Side-chain swaps in an antibody Fv against an HTH domain-containing protein

The starting design was an antibody Fv modelled against an HTH domain-containing protein from Staphylococcus saprophyticus.

Starting design: VH: QVQLQQSGDDLVKPGASVKLSCKASGYDFTRYSIDWIKQRPGQGLEWIGRIRPKRGKIYYNEIFKGKATLTVDISSSTAYIQLSSLSSEDSAVYFCARLIIGDYGLDYWGQGTSVTVSS VL: DIQMTQSPASLSASVGETVTITCRTSGDILSYIAWYQQKQGKSPQLLVYNSNNLADGVPSRFSGSGSVTQYTLKISSLQPEDFGNYYCQHHYSHLSTFGGGTKVEIK

Target: MEKPERLLYIYTRLLNGKTISKEALSQKLQVNIRTIQRDISDINNFIYEDHEWHGLEGKVIYDTTIEKHRLKIARYKF

A model of the two together, with the target as the first chain:
Amino acid sequence: MEKPERLLYIYTRLLNGKTISKEALSQKLQVNIRTIQRDISDINNFIYEDHEWHGLEGKVIYDTTIEKHRLKIARYKF
Amino acid sequence: QVQLQQSGDDLVKPGASVKLSCKASGYDFTRYSIDWIKQRPGQGLEWIGRIRPKRGKIYYNEIFKGKATLTVDISSSTAYIQLSSLSSEDSAVYFCARLIIGDYGLDYWGQGTSVTVSS
Amino acid sequence: DIQMTQSPASLSASVGETVTITCRTSGDILSYIAWYQQKQGKSPQLLVYNSNNLADGVPSRFSGSGSVTQYTLKISSLQPEDFGNYYCQHHYSHLSTFGGGTKVEIK
Repeated sequence: MEKPERLLYIYTRLLNGKTISKEALSQKLQVNIRTIQRDISDINNFIYEDHEWHGLEGKVIYDTTIEKHRLKIARYKF
Repeated sequence: QVQLQQSGDDLVKPGASVKLSCKASGYDFTRYSIDWIKQRPGQGLEWIGRIRPKRGKIYYNEIFKGKATLTVDISSSTAYIQLSSLSSEDSAVYFCARLIIGDYGLDYWGQGTSVTVSS
Repeated sequence: DIQMTQSPASLSASVGETVTITCRTSGDILSYIAWYQQKQGKSPQLLVYNSNNLADGVPSRFSGSGSVTQYTLKISSLQPEDFGNYYCQHHYSHLSTFGGGTKVEIK
């Protein structure tokens, strides 16, 4: 799966309240874990830097209780 | 190799202005924000502000508005801070540092520039 | 504006001990926090970012944790080279603040 499709897959899941596992995605998509880490960083950069385009204030965080990433939303406005 | 090279130390008189530089190399200057940080002798770190080179967005710590002016020159990959109306309170080491994309932390720091305001 | 309180201001510990430094914030910073070590006369160096991500080249005895308004830096098995000043910094909402610092002295 190429980076544009992979970013859309990850971000869409997170926006829908679902979680992701770096390990599971690495195995499923045949990319190393560091590639998935960079994807999450790119998504967080979009959320943080480009607020005027999406209206979301939040962050993709690692939740240690479930050992997965999820999107934590502070504000969502349009 | 990522490097931030800062201008040499300055000795200045009260009421003057000074402009410090931070030349970036080893990465795409336009993709990363630059933060400026003040440290007085024997004191902690104080955040001054942040500039995004390509978009030109500038964020200031409120206490530095009117004191500090952040600019960039993209063609030379150089960030600047101008300090105005200098007083003894402005005597400090000034650092520039690069902000990590997405997860945010200052991963590369300049060596610091010492500004001394003498009477 | 988010206020940041770092504690303790100083501590002394022996080589091999575990120490913990805490930062508390006045509001949720969404884990936009980083930790730095500064040795005297040097530029600060990044240890941890995004609350718990270890920066490249930093020994694994350093770790970060916490969420919402309370964050910690832990140094396990303290080494002689670990003495110096430690700072937290948040990056929430395009603004930033440093904690007041913690001086770590080796007995």

All structures and binding effects were computed rather than measured. Binder residues carry H: (heavy) or L: (light) and are numbered sequentially along each chain; target residues have no prefix.

The Fv gathered H:R50, H:Y104, L:Y32, L:H91 and L:H94 around Y48, on a target helix. In CDR-H2, H:R52, H:R55 and H:K57 formed salt bridges with E49, D50 and E52, respectively. The light chain also covered the strand residues E57, G58, K59 and K72. Each step began from the best design so far, called the parent sequence.

Step 1. Y to F at position H:104 and S to D at L:31 were assessed together; the variant was predicted to bind more strongly than the start. H:F104 gave up hydrogen bonds to N45 and E49 but lay against N44 and K59 as well as Y48. L:D31 kept the backbone hydrogen bond to K59 and reached I61, while L:L30 lost its own bond to K59. Broader packing may have outweighed the lost bonds, though neither swap was isolated. Both were kept.

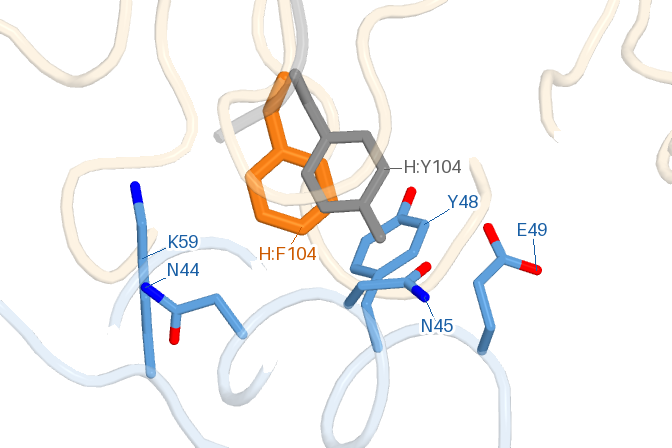
Y to F at H:104, old side chain gray and new orange, with target residues N44, N45, Y48, E49 and K59 in blue. Each close-up shows one of several predicted models, with close polar atoms joined by dashes; the text counts only contacts that most of the models share.

Step 2. Introducing H to M at position L:94 left predicted binding about the same. Methionine still rested against Y48 and bonded to it through the main chain. Histidine's bond to the Y48 backbone went, as did H:F104's contact with K59, apparently at little net cost. The swap was not kept.

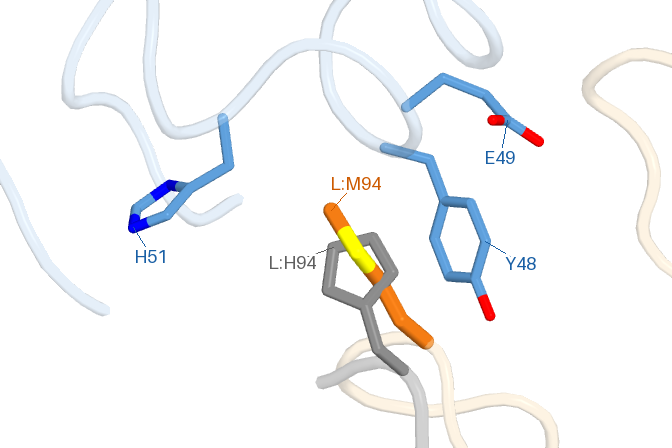
H to M at L:94, with target Y48, E49 and H51.

Step 3. Once L to F at position H:99 was made, the binder was expected to grip more tightly. Leucine had made no lasting target contact, whereas phenylalanine reached Y48. The larger ring probably filled out the pocket around that tyrosine. It joined the parent sequence.

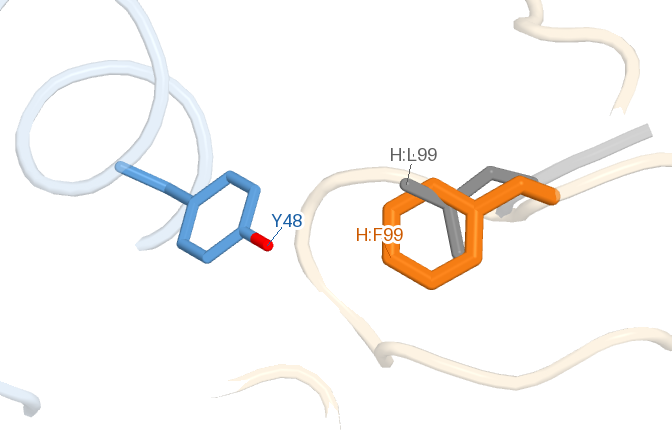
L to F at H:99, with target Y48.

Step 4. In CDR-L2, N to A at position L:50 greatly weakened predicted binding. Asparagine had hydrogen-bonded to K59, which a methyl side chain cannot do. That loss was a plausible cause, but the variant could not be placed reliably on the target. It was dropped.

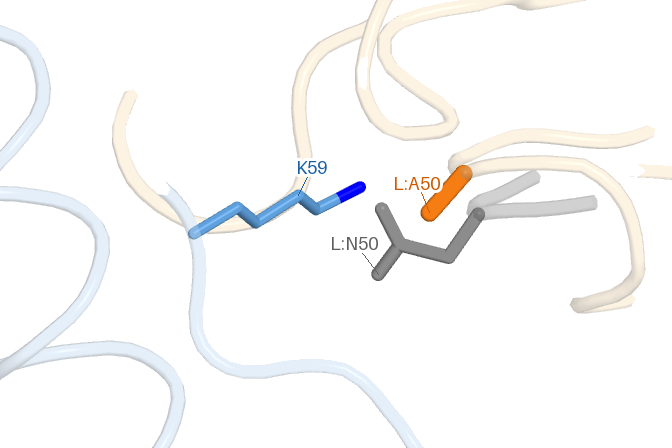
N to A at L:50, with target K59.

Step 5. The variant with D to W at position L:28 and L to M at L:95 was predicted to bind far less strongly. Tryptophan could not replace aspartate's salt bridge with K72, while L:L95 had lacked any consistent contact. The lost charge was the likelier cause, but the pose was uncertain and the effects inseparable. Neither swap was kept.

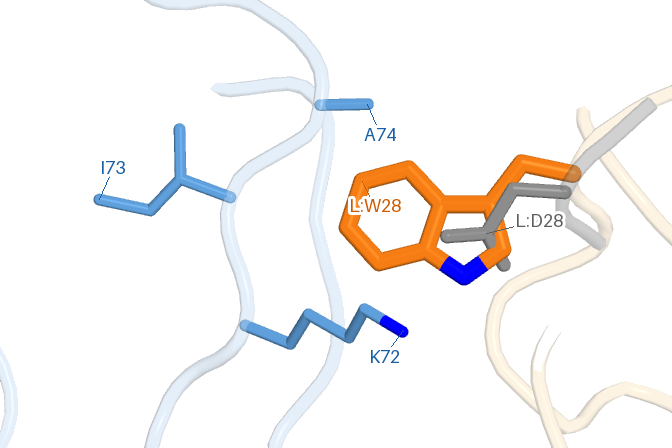
D to W at L:28, the variant overlaid on the earlier pose, with target K72, I73 and A74.

Step 6. Introducing Y to F at position L:32 and H to V at L:94 sharply lowered predicted binding. The swaps removed polar groups that had bonded to the backbones of G58 and Y48, respectively. Both old rings had also leaned on Y48. Without a dependable structure, neither swap could be singled out, and both were discarded.

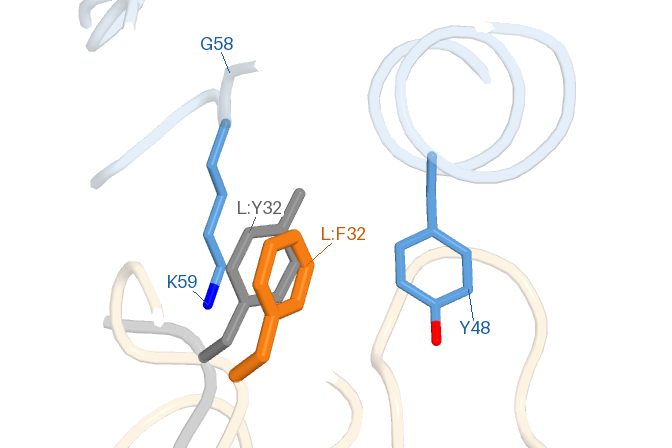
Y to F at L:32, with target Y48, G58 and K59.

Step 7. Once R to N at position H:55 was made, the modelled grip was about as tight as before. The salt bridge with D50 disappeared and asparagine found no stable partner, suggesting that this charge pair contributed little. The parent sequence stayed.

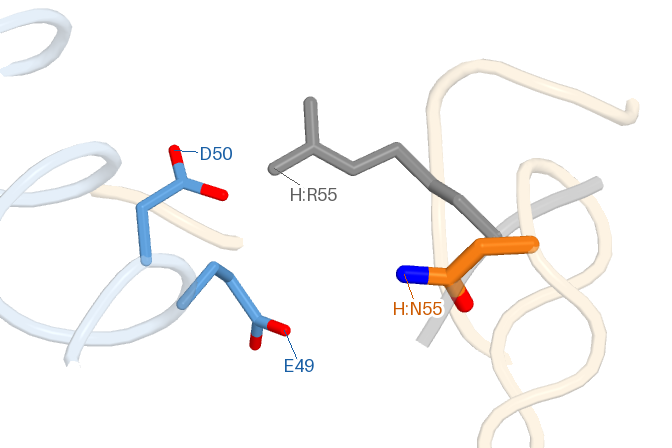
R to N at H:55, with target E49 and D50.

Step 8. In CDR-H3 and CDR-L1, I to T at position H:101 and Y to R at L:32 greatly weakened predicted binding. Isoleucine had touched N45 and E49, and tyrosine Y48 and K59. Arginine might have repelled K59, but no trustworthy pose emerged, and threonine could also have contributed. Both were dropped.

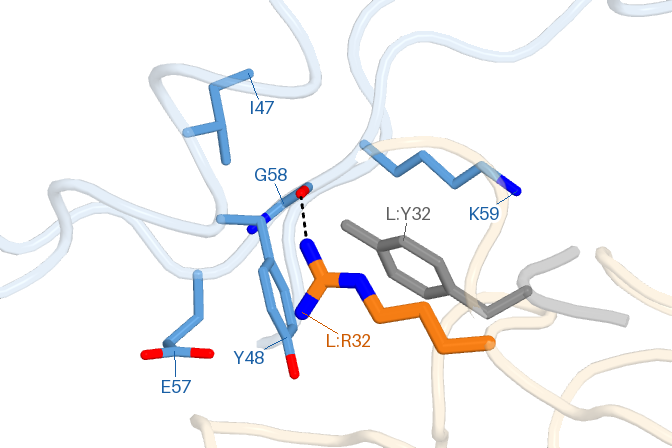
Y to R at L:32, with target I47, Y48, E57, G58 and K59.

Step 9. R to V at position H:55 and Y to L at L:92 were assessed together; the variant was predicted to bind less strongly. The D50 salt bridge and tyrosine's hydrogen bond to E57 were lost. L:S93 picked up E57, but L:L30 slipped off K59. Since H:55 had already tolerated losing its charge, L:92 seemed the likelier cause. Neither swap was kept.

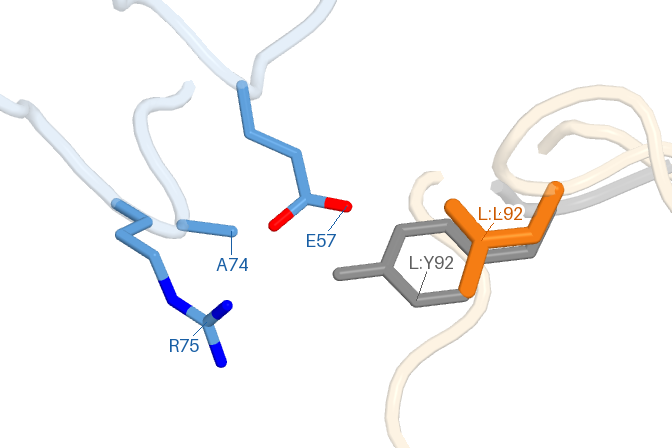
Y to L at L:92, with target E57, A74 and R75.

Step 10. Introducing Y to N at position L:92 lowered predicted binding by a wide margin. The pose shifted, with asparagine leaving E57 to touch F78 and bond to Y48 through its backbone. H:R50, H:R55 and H:D103 lost their links to Y48, D50 and S41, respectively. Tyrosine may therefore have helped orient the whole Fv, and it was retained.

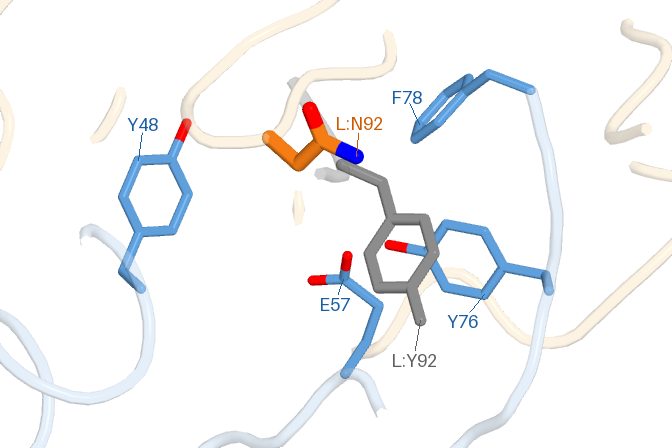
Y to N at L:92, the old binder overlaid on the new pose, with target Y48, E57, Y76 and F78.

Step 11. Once Y to W at position L:32 and N to L at L:50 were made, the expected grip was far looser. Both original residues had engaged K59. Tryptophan may have crowded it, and leucine, like alanine earlier, offered no side-chain hydrogen bond. The placement was too uncertain to check either idea, and the pair was discarded.

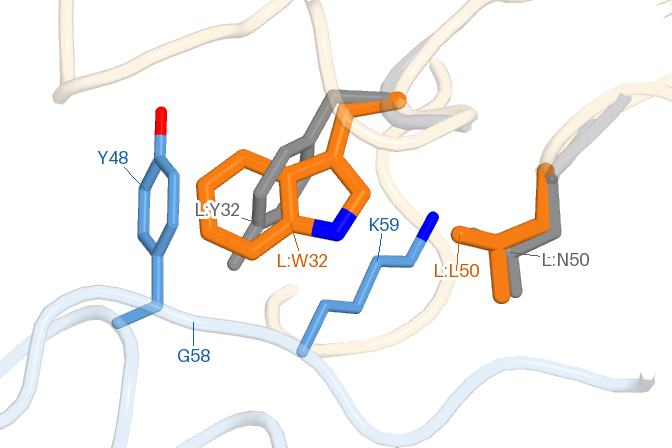
Y to W at L:32 and N to L at L:50, overlaid on the earlier pose, with target Y48, G58 and K59.

Step 12. In CDR-L2, N to Q at position L:52 strengthened predicted binding. Asparagine had only grazed Y62 and T64, whereas glutamine settled against Y62. The extra methylene probably supplied reach while preserving the amide. The swap entered the parent sequence.

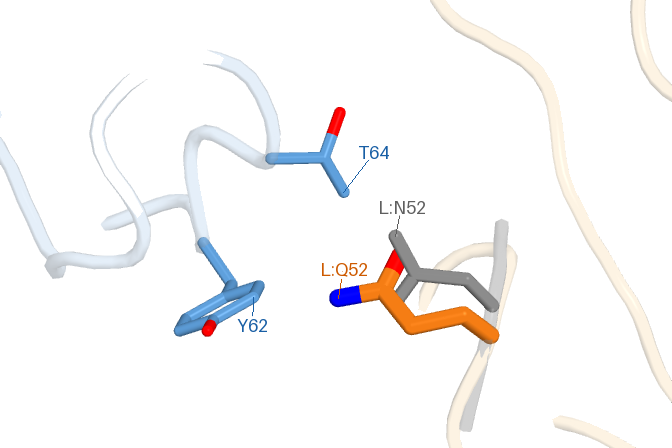
N to Q at L:52, with target Y62 and T64.

Step 13. The variant with F to Y at position H:104 and Y to I at L:32 was predicted to bind far less strongly. H:Y104 preserved the ring's contacts and added a bond to the N44 backbone. L:I32 touched K59 but lost Y48 and G58, and neighbouring L:D31 let go of K59 and I61. These losses pointed toward the missing L:32 ring, without isolating it. Both swaps were dropped.

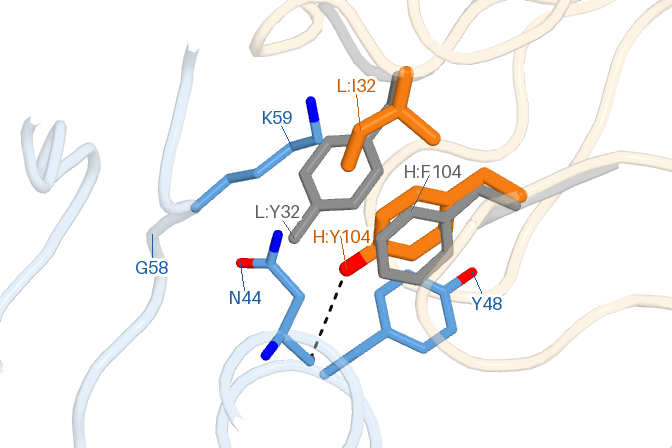
F to Y at H:104 and Y to I at L:32, with target N44, Y48, G58 and K59.

Step 14. Introducing I to P at position H:101 and Y to F at L:32 raised predicted binding. Proline kept N45 but lost E49; phenylalanine kept Y48 and K59 but lost the G58 bond. The contacts did not explain the gain, although proline may have stiffened CDR-H3. The L:32 hydroxyl was dispensable here, casting suspicion on L:V94 in step 6. Both swaps were carried forward.

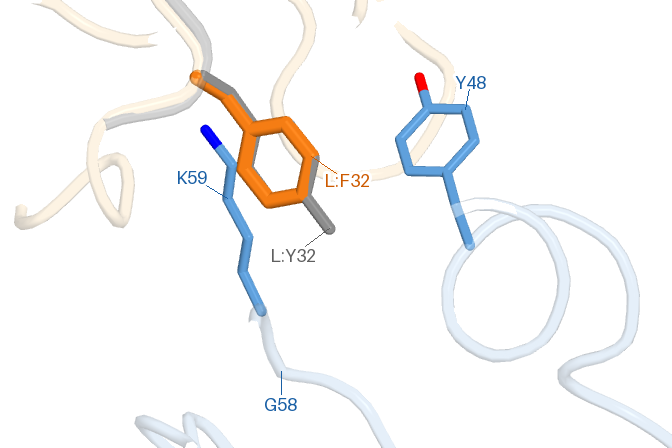
Y to F at L:32, with target Y48, G58 and K59.

Step 15. Once I to M at position H:34 and R to K at H:52 were made, the computed grip roughly matched that of the parent sequence. Neither residue at H:34 engaged the target consistently. Lysine lost arginine's bond to the E49 backbone but preserved the packing and salt bridge, which apparently sufficed. Neither swap was adopted.

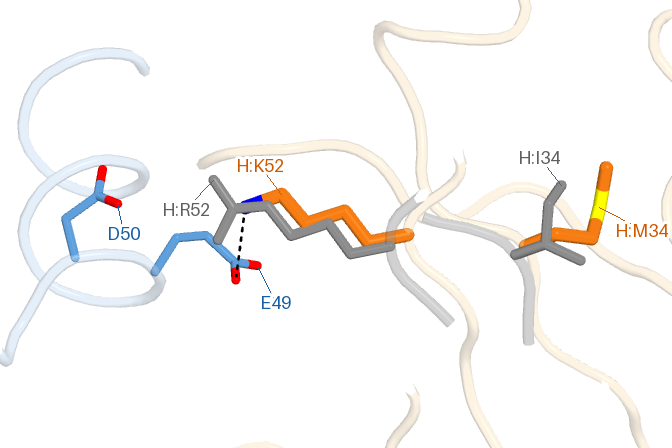
R to K at H:52 and I to M at H:34, with target E49 and D50.

Step 16. In CDR-L3, H to R at position L:94 left predicted binding essentially as it was. Arginine preserved the Y48 contacts, touched H51 and formed a salt bridge with E57. L:Y92 lost its bond to E57, so one partner may simply have replaced another. The swap was not kept.

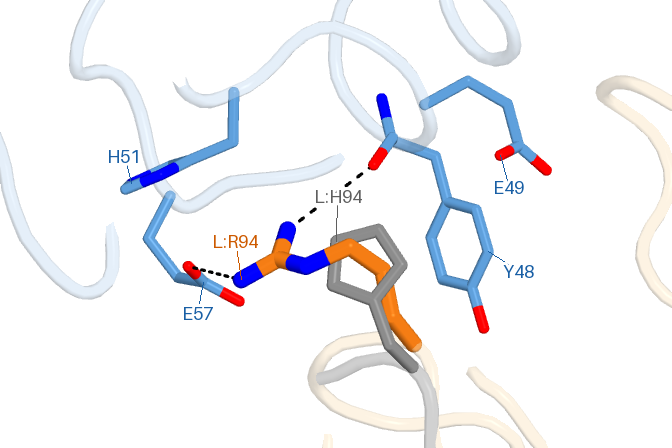
H to R at L:94, with target Y48, E49, H51 and E57.

The best design came from step 14 and was predicted to bind far more strongly than the start, with a confidently modelled interface. It carried H:F99, H:P101, H:F104, L:D31, L:F32 and L:Q52.

Final design: VH: QVQLQQSGDDLVKPGASVKLSCKASGYDFTRYSIDWIKQRPGQGLEWIGRIRPKRGKIYYNEIFKGKATLTVDISSSTAYIQLSSLSSEDSAVYFCARFIPGDFGLDYWGQGTSVTVSS VL: DIQMTQSPASLSASVGETVTITCRTSGDILDFIAWYQQKQGKSPQLLVYNSQNLADGVPSRFSGSGSVTQYTLKISSLQPEDFGNYYCQHHYSHLSTFGGGTKVEIK

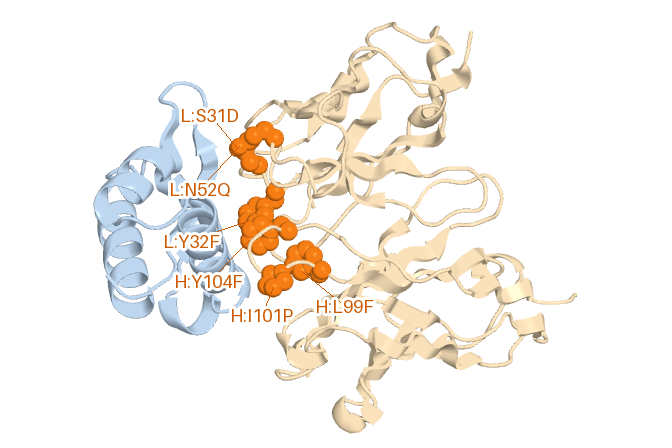
The final complex, target pale blue and binder pale orange, with side chains changed from the start as orange spheres.

The predictions favored aromatic rings around target Y48, with phenylalanine at H:99, H:104 and L:32, supported by hydrogen bonds from H:R50 and the CDR-L3 backbone. Along the strands, they favored asparagine at L:50 for K59, tyrosine at L:92 for E57 and, less certainly, an acid at L:28 for K72. Glutamine at L:52 helped by itself, although its Y62 contact was not evident in the final model. H:F104, L:D31, H:P101 and L:F32 were favored only within pairs.

There was latitude for asparagine at H:55, lysine at H:52, and methionine or arginine at L:94. The changes to avoid, by these predictions, were nonpolar replacements at L:50, smaller side chains at L:92 and, on evidence from paired swaps alone, tryptophan at L:28, valine at L:94, and a nonaromatic or oversized residue at L:32.